The target was a 5-hydroxyisourate hydrolase from Pseudomonadota.

Target sequence: MVTHGLAGGGTGMISLSTHALDTLSGRPMQGLQVVLERFDGESWWEMSAAATNEDGRIREWPELEVSGLTAGRYRLTFDLQAWCQQHDRPVFFPEATLTFELDSSLPHYHIPLLFAGYGFSTYRGS

Starting nanobody, numbered sequentially along the chain: QVQLVESGGGLVQAGGSLRLSCAASGSIADALAVGWYRQAPGKQRELVAAILIGGTIIYADSVKGRFTLSRDNAKNTVYLQMNSLKPEDTAVYYCNVMEDGVYWGQGTQVTVSS

Modelled complex:
């Protein structure tokens, strides 16, 4: 009967969002490609990839809408090179990769990127 | 739904000082970034200074050492102290808050005469 409980038990499912902002222009970073990966203890596996919308956000990840995320180690990789090239900006950081742990203590995590060209910041939001 | 109102602009002689204030209609304590941008006629809007969440302050190279950005969270207000002003600082100065969205004030004119 474990299969019936597993099929109906959605406890611990976690959602993830990000918000990319360009502090040099004061505008959201639209069209920034972001890859979400999960660590299985040996290797990283791509879970999804999406581009930020007009507000610089990703709230829903393709291929994850039905299942969500489980507790574990994840990383987000932001393709800054492509974005900078499209916006005629110098490329010093071709990518930013943020590694973090998700657990079931929260149903949602927000991991933004504040980009300043030659620097960037992140934090765990809500 | 944050409204921003700038004040403190005006005409000043080169070498002088001005202090800009930006009053927010709501709390800015949880903002991702707060700061000032400026736009001179015929030019693109550019960063002047911003306080990032976590407290890091970034300044444009052209204003480092002359301008000081600060905030008073209890008053929901952001300040820009501008010293040693130059004619090149002439612009409309805009307050910016990045929170659940990106919010701009209407701007305040700063004119630095030679």
């Amino acid at each position: 009967m474990v299969t019936h409980g597993l099929a109906g038990g959605g406890t611990g499912m976690i959602s993830l969002s990000t918000h990319a902002l360009d502090t040099l222009s004061g505008r959201p970073m639209q069209g920034l490609q972001v890859v979400l990966e999960r660590f299985d203890g040996e290797s990283w596996w791509e879970m999804s990839a999406a581009a930020t919308n007009e507000d610089g956000r990703i709230r829903e990840w393709p291929e994850l809408e039905v299942s969500g995320l489980t507790a574990g180690r994840y990383r987000l990789t932001f393709d800054l090179q492509a974005w900078c090239q499209q916006h005629d900006r110098p490329v010093f950081f071709p990518e930013a990769t943020l590694t973090f742990e998700l657990d079931s203590s929260l149903p949602h995590y927000h991991i933004p990127l504040l980009f300043a060209g030659y620097g960037f910041s992140t934090y765990r939001g809500s | 739904q944050v409204q921003l109102v700038e004040s403190g602009g005006g005409l000043v002689q080169a070498g002088g000082s001005l202090r800009l204030s930006c009053a927010a209609s709501g709390s800015i304590a949880d903002a991702l970034a707060v700061g000032w941008y400026r736009q001179a006629p015929g030019k693109q809007r550019e960063l002047v200074a911003a306080i990032l969440i976590g407290g890091t302050i970034i300044y444009a190279d052209s204003v480092k050492g002359r301008f000081t950005l600060s905030r008073d969270n209890a008053k929901n207000t952001v300040y820009l102290q501008m010293n040693s002003l130059k004619p090149e600082d002439t612009a409309v100065y805009y307050c910016n808050v990045m929170e659940d969205g990106v919010y701009w004030g209407q701007g305040t004119q700063v004119t630095v005469s030679s």

All structures and binding outcomes described here were computed, and none was measured experimentally.

## Variant 1

With Leu32→Trp in CDR1 and Met98→Phe in CDR3, the nanobody scored below the starting design, which remained the incumbent. Trp32 kept the target's Tyr123 but traded Leu21 and Leu114 for His110 and Pro112. Phe98 kept target Leu21 but left Thr23 and Gly26 for His19 and Leu114. The rigid rings may have fitted less well than the aliphatic chains.

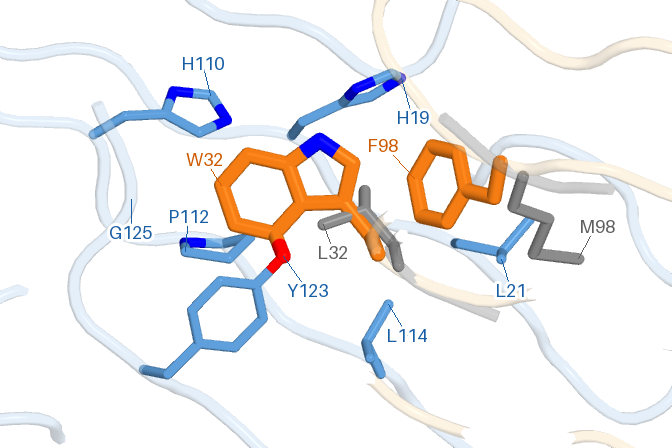
Leu32→Trp and Met98→Phe near target His19, Leu21, His110, Pro112, Leu114 and Tyr123, with old side chains gray, new ones orange and target residues blue. These views use one predicted model apiece and draw its polar contacts as dashes; the description keeps to bonds found in a majority of the models.

## Variant 2

Leu32→Phe, Leu52→Thr in CDR2 and Met98→Tyr gave a far lower predicted affinity. No reliable binding arrangement emerged, leaving no new contacts to examine. All three original side chains had rested against hydrophobic parts of the target, including Leu21 and Leu114.

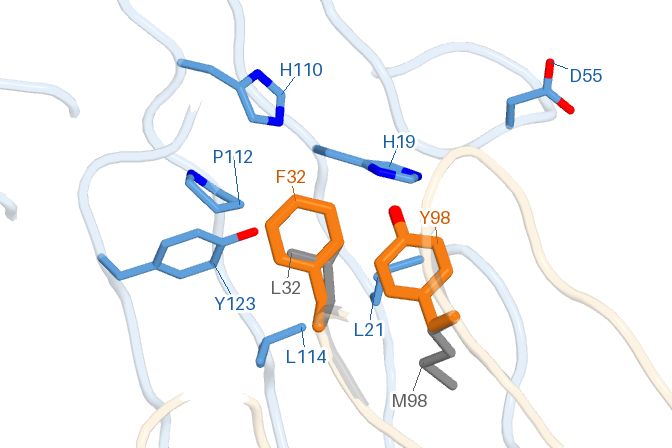
Met98→Tyr and Leu32→Phe laid onto the earlier pose, near target His19, Leu21, Leu114 and Tyr123.

## Variant 3

Combining Leu32→Asp, Ile58→Leu in CDR2 and Asp100→Glu in CDR3 raised the predicted affinity, and this variant became the incumbent. Asp32 hydrogen-bonded to the target's His19 and Tyr123 while still touching Leu21. The longer Glu100 kept a backbone hydrogen bond to target Arg57 and added a salt bridge with Arg59. Position 58 stayed peripheral, so the new polar contacts were the likelier cause.

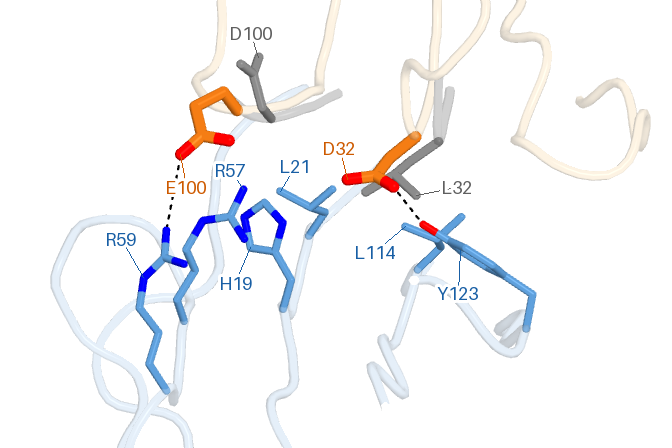
Leu32→Asp and Asp100→Glu with target His19, Leu21, Arg57, Arg59 and Tyr123.

## Variant 4

A variant carrying Leu52→Gly and Ile53→Gly in CDR2, plus Glu99→Met in CDR3, scored above the incumbent and replaced it. The glycines gave up most of the packing against target Leu114 and Tyr123, while Asp32 gained a hydrogen bond to target His110 and contact with Pro112. Trimming CDR2 may have let Asp32 settle closer. Position 99 kept its backbone hydrogen bond to target Arg57, though Glu100 lost its own.

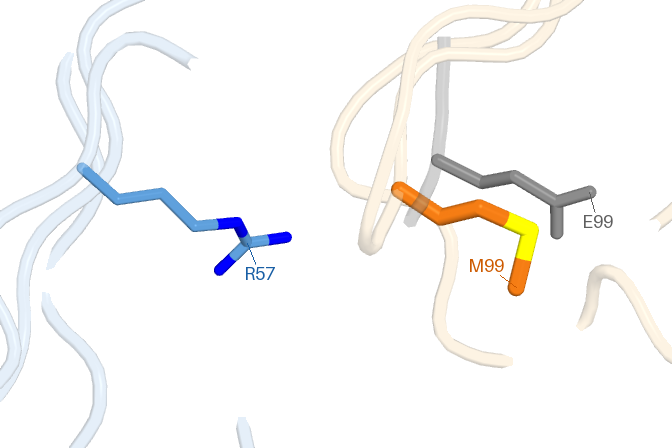
Glu99→Met beside target Arg57.

## Variant 5

Predicted affinity was far lower after Met98→Lys and Val102→Met, both in CDR3. The complex could not be modelled with confidence. Met98 had lain against the target's Leu21, Thr23 and Gly26, and Val102 against Pro28. A charge at the largely nonpolar site of Met98 was a plausible but untested cause.

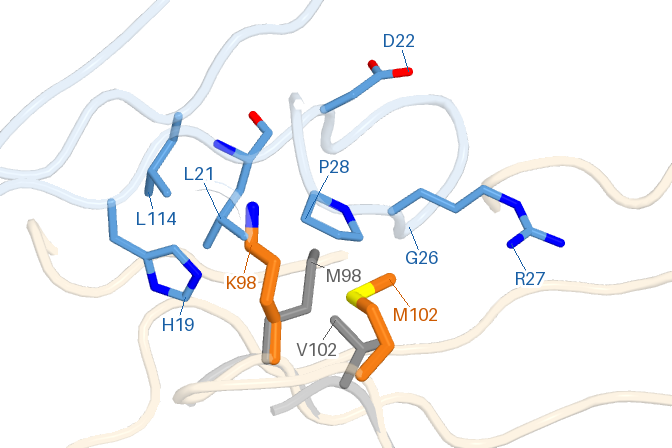
Met98→Lys and Val102→Met laid onto the earlier pose, near target Leu21, Gly26, Arg27 and Pro28.

## Variant 6

Asp32→Ser, together with Thr56→Ile and Leu58→Trp in CDR2, scored far below the incumbent. Ser32 kept the hydrogen bond to target His19 but lost those to His110 and Tyr123, along with its packing. Ile56 only grazed target Ser121, and Trp58 gained contact with Thr23 and Leu114. The small hydroxyl probably could not stand in for the carboxylate.

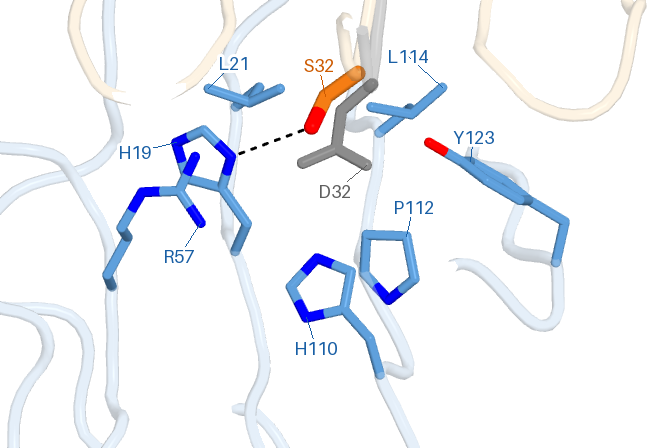
Asp32→Ser among target His19, Leu21, His110, Pro112 and Tyr123.

## Variant 7

With Asp32→Phe and the CDR2 replacements Gly53→Asp and Gly54→Gln, the nanobody was predicted to bind far more weakly. Its placement was too uncertain to show contacts. Phenylalanine could not supply the side-chain hydrogen bonds of Asp32, and both glycines had lain near target Tyr123, where room may have been limited.

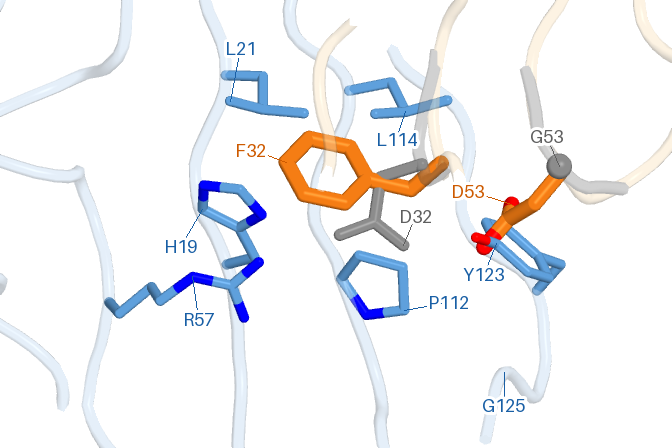
Asp32→Phe and Gly53→Asp laid onto the earlier pose, near target His19, Leu114 and Tyr123.

## Variant 8

Gly53→Ala and Gly54→Gln, this time with Asp32 intact, scored far below the incumbent. Both new side chains packed against the target's Tyr123, while Met98 lost contact with target Thr23. These changes hardly explained so large a drop, though the loop may have needed glycine's flexibility.

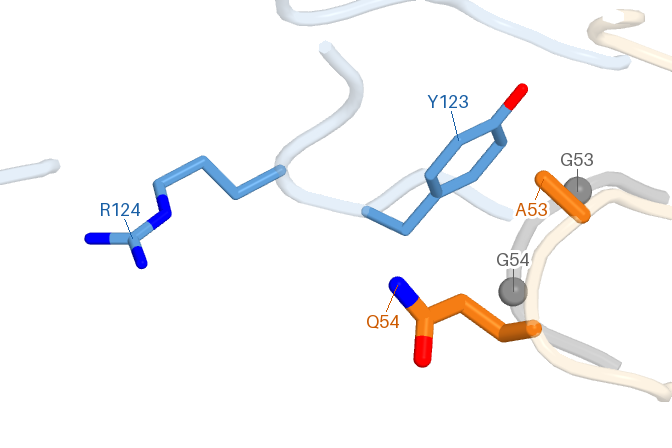
Gly54→Gln and Gly53→Ala beside target Tyr123 and Arg124.

## Variant 9

The pair Met99→Glu and Val102→Thr was predicted to bind more tightly and was carried forward. The backbone hydrogen bond from position 99 to target Arg57 persisted, and Thr102 sat against Pro28 as the similarly shaped valine had. Met98 exchanged target Thr23 for Arg27, and the Glu100 salt bridge to Arg59, absent in the preceding incumbent, returned. A small adjustment of CDR3 may have accounted for the gain.

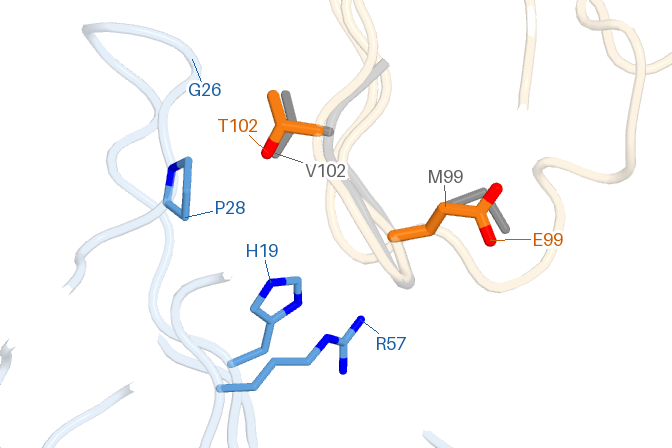
Met99→Glu and Val102→Thr with target His19, Gly26, Pro28 and Arg57.

## Variant 10

Restoring two starting residues through Asp32→Leu and Gly53→Ile lowered the predicted affinity sharply. No dependable model of the complex resulted. Leucine lacked the means to hydrogen-bond with target His19, His110 and Tyr123, and isoleucine returned bulk near Tyr123. Either could have been responsible.

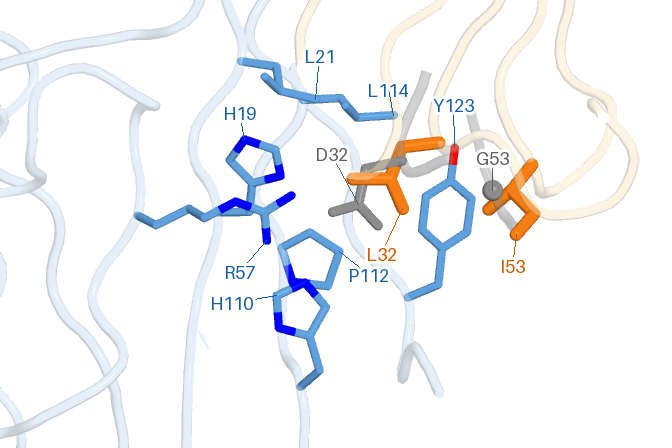
Asp32→Leu and Gly53→Ile near target His19, His110, Leu114 and Tyr123.

## Variant 11

Asn96→Gln and Gly101→Arg, both in CDR3, scored below the incumbent. The longer Gln96 touched target Gly26 and hydrogen-bonded to its backbone, but Met98 lost contact with that residue, suggesting competition for space. Arg101 only brushed the target's Asp55 and formed no salt bridge.

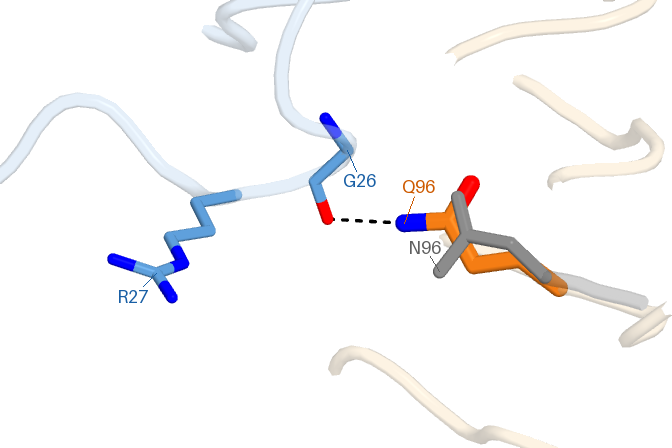
Asn96→Gln beside target Gly26 and Arg27.

## Variant 12

Leu58→Ile with Met98→Gly was predicted to bind far more weakly. The model settled on no trustworthy arrangement. Leu58 had made only marginal contact, and isoleucine had occupied that position at the start. The likelier cause was removing the methionine side chain that covered target Leu21, Gly26 and Arg27.

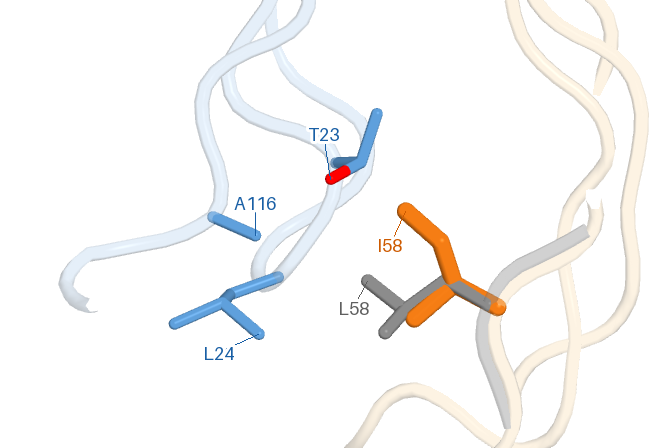
Leu58→Ile laid onto the earlier pose, near target Thr23, Leu24 and Ala116.

## Variant 13

Predicted affinity fell steeply with Ala31→Tyr in CDR1 and Gly53→Thr. Tyr31 found no consistent partner, whereas Thr53 packed against target Tyr123 and made a backbone hydrogen bond to it. Asp32 gained a salt bridge with target Arg57 and a backbone hydrogen bond to Tyr123 but lost Pro112, and Met98 lost target Arg27. The added bonds may have reflected a shifted, poorer overall fit.

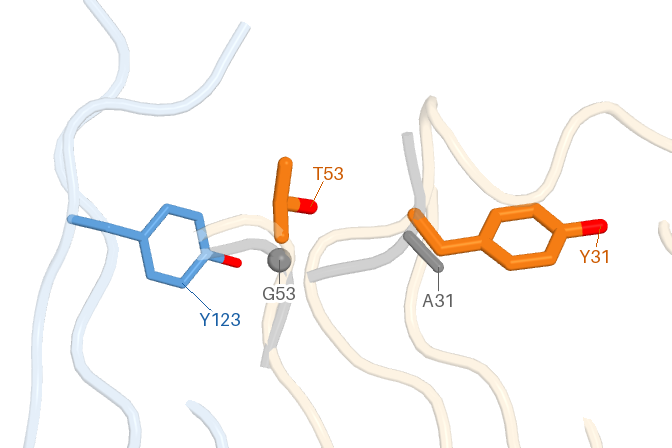
Gly53→Thr and Ala31→Tyr beside target Tyr123.

## Variant 14

Together, Gly54→Arg, Glu99→Tyr and Thr102→Tyr scored far below the incumbent. The binding geometry was left unresolved. Large side chains had been introduced at positions formerly near target Tyr123, Arg57 and Pro28, so crowding was possible, but no single replacement could be blamed.

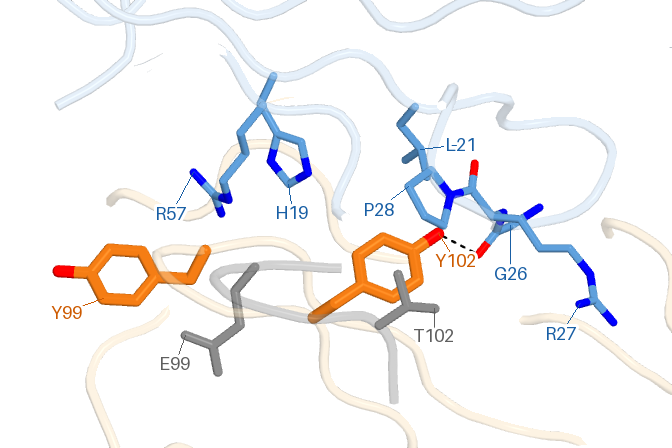
Thr102→Tyr and Glu99→Tyr near target Gly26, Arg27, Pro28 and Arg57.

## Variant 15

Thr56→Tyr and Glu99→Met gave a higher predicted affinity, making this variant the incumbent. Tyr56 lightly touched target Ser121, where threonine had held no lasting contact, and Met99 kept the backbone hydrogen bond to Arg57. Gly101 gained a backbone hydrogen bond to target Asp55, perhaps outweighing the approach of Glu100 to that like charge. Position 99 had now changed in both directions within improved variants, so methionine itself could not be credited.

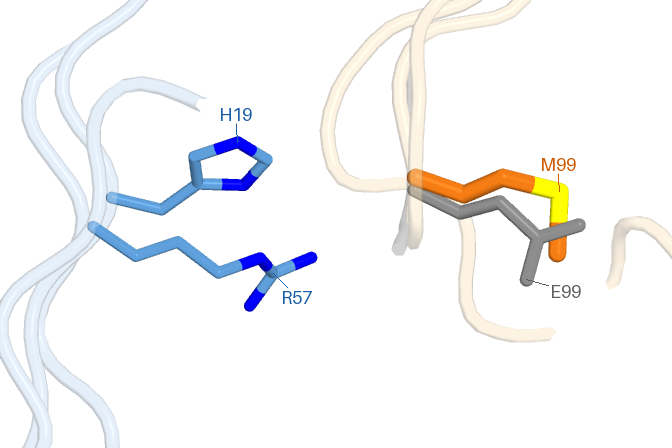
Glu99→Met with target His19 and Arg57.

## Variant 16

After Gly54→Leu and Glu100→Gln, the nanobody was predicted to bind far more weakly. Neutral Gln100 removed the like-charge pairing with target Asp55 but forfeited the salt bridge to Arg59. Leu54 packed against target Tyr123, to which Asp32 gained a backbone hydrogen bond. However, the hydrogen bonds from Asn96 to target Gly26 and from Gly101 to target Asp55 disappeared, suggesting a loosened CDR3.

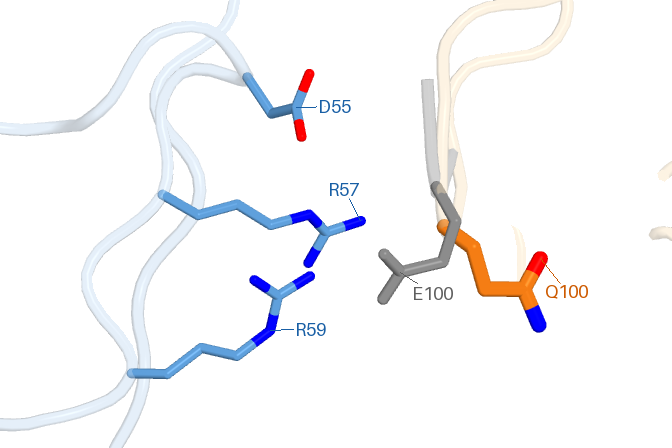
Glu100→Gln with target Asp55, Arg57 and Arg59.

## The final design

Variant 15 was the best overall and scored far above the start, with a confidently modelled interface. It carried Leu32→Asp, Leu52→Gly, Ile53→Gly, Thr56→Tyr, Ile58→Leu, Glu99→Met, Asp100→Glu and Val102→Thr.

Final sequence: QVQLVESGGGLVQAGGSLRLSCAASGSIADADAVGWYRQAPGKQRELVAAIGGGGYILYADSVKGRFTLSRDNAKNTVYLQMNSLKPEDTAVYYCNVMMEGTYWGQGTQVTVSS

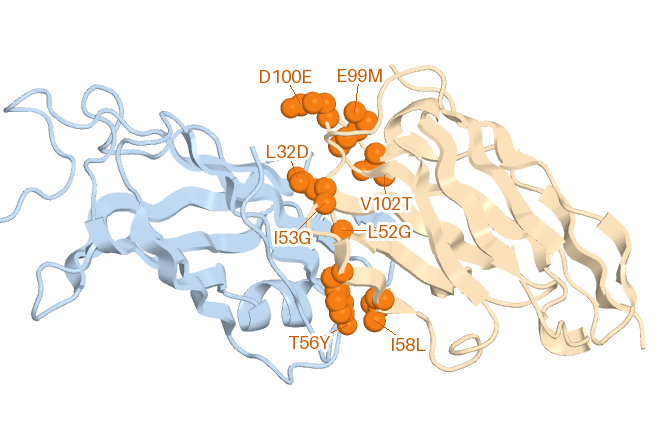
The whole final complex, with the target pale blue, the nanobody pale orange and side chains that differ from the start as orange spheres.

## What the predictions favored

Because replacements always came in groups, these preferences were inferred from patterns. The predictions favored aspartate at nanobody position 32, hydrogen-bonding to target His19, His110 and Tyr123. They also favored flexible, nonpolar methionine at 98, over target Leu21, Gly26 and Arg27, and glutamate at 100, reaching target Arg59.

Nanobody positions 99 and 101 bonded through the backbone to target Arg57 and Asp55, with methionine or glutamate acceptable at 99. Valine or threonine suited 102, and Asn96 hydrogen-bonded to target Gly26. Framework Tyr37, Leu47 and Trp104, never varied, held the target's Thr23 to Gly26 stretch.

The predictions argued against removing the acids at 32 or 100, and against aromatic residues, lysine or glycine at 98. Glycine was favored at 52 to 54, and every variant that restored or added a side chain at 53 or 54 scored far lower, even when it gained packing against target Tyr123.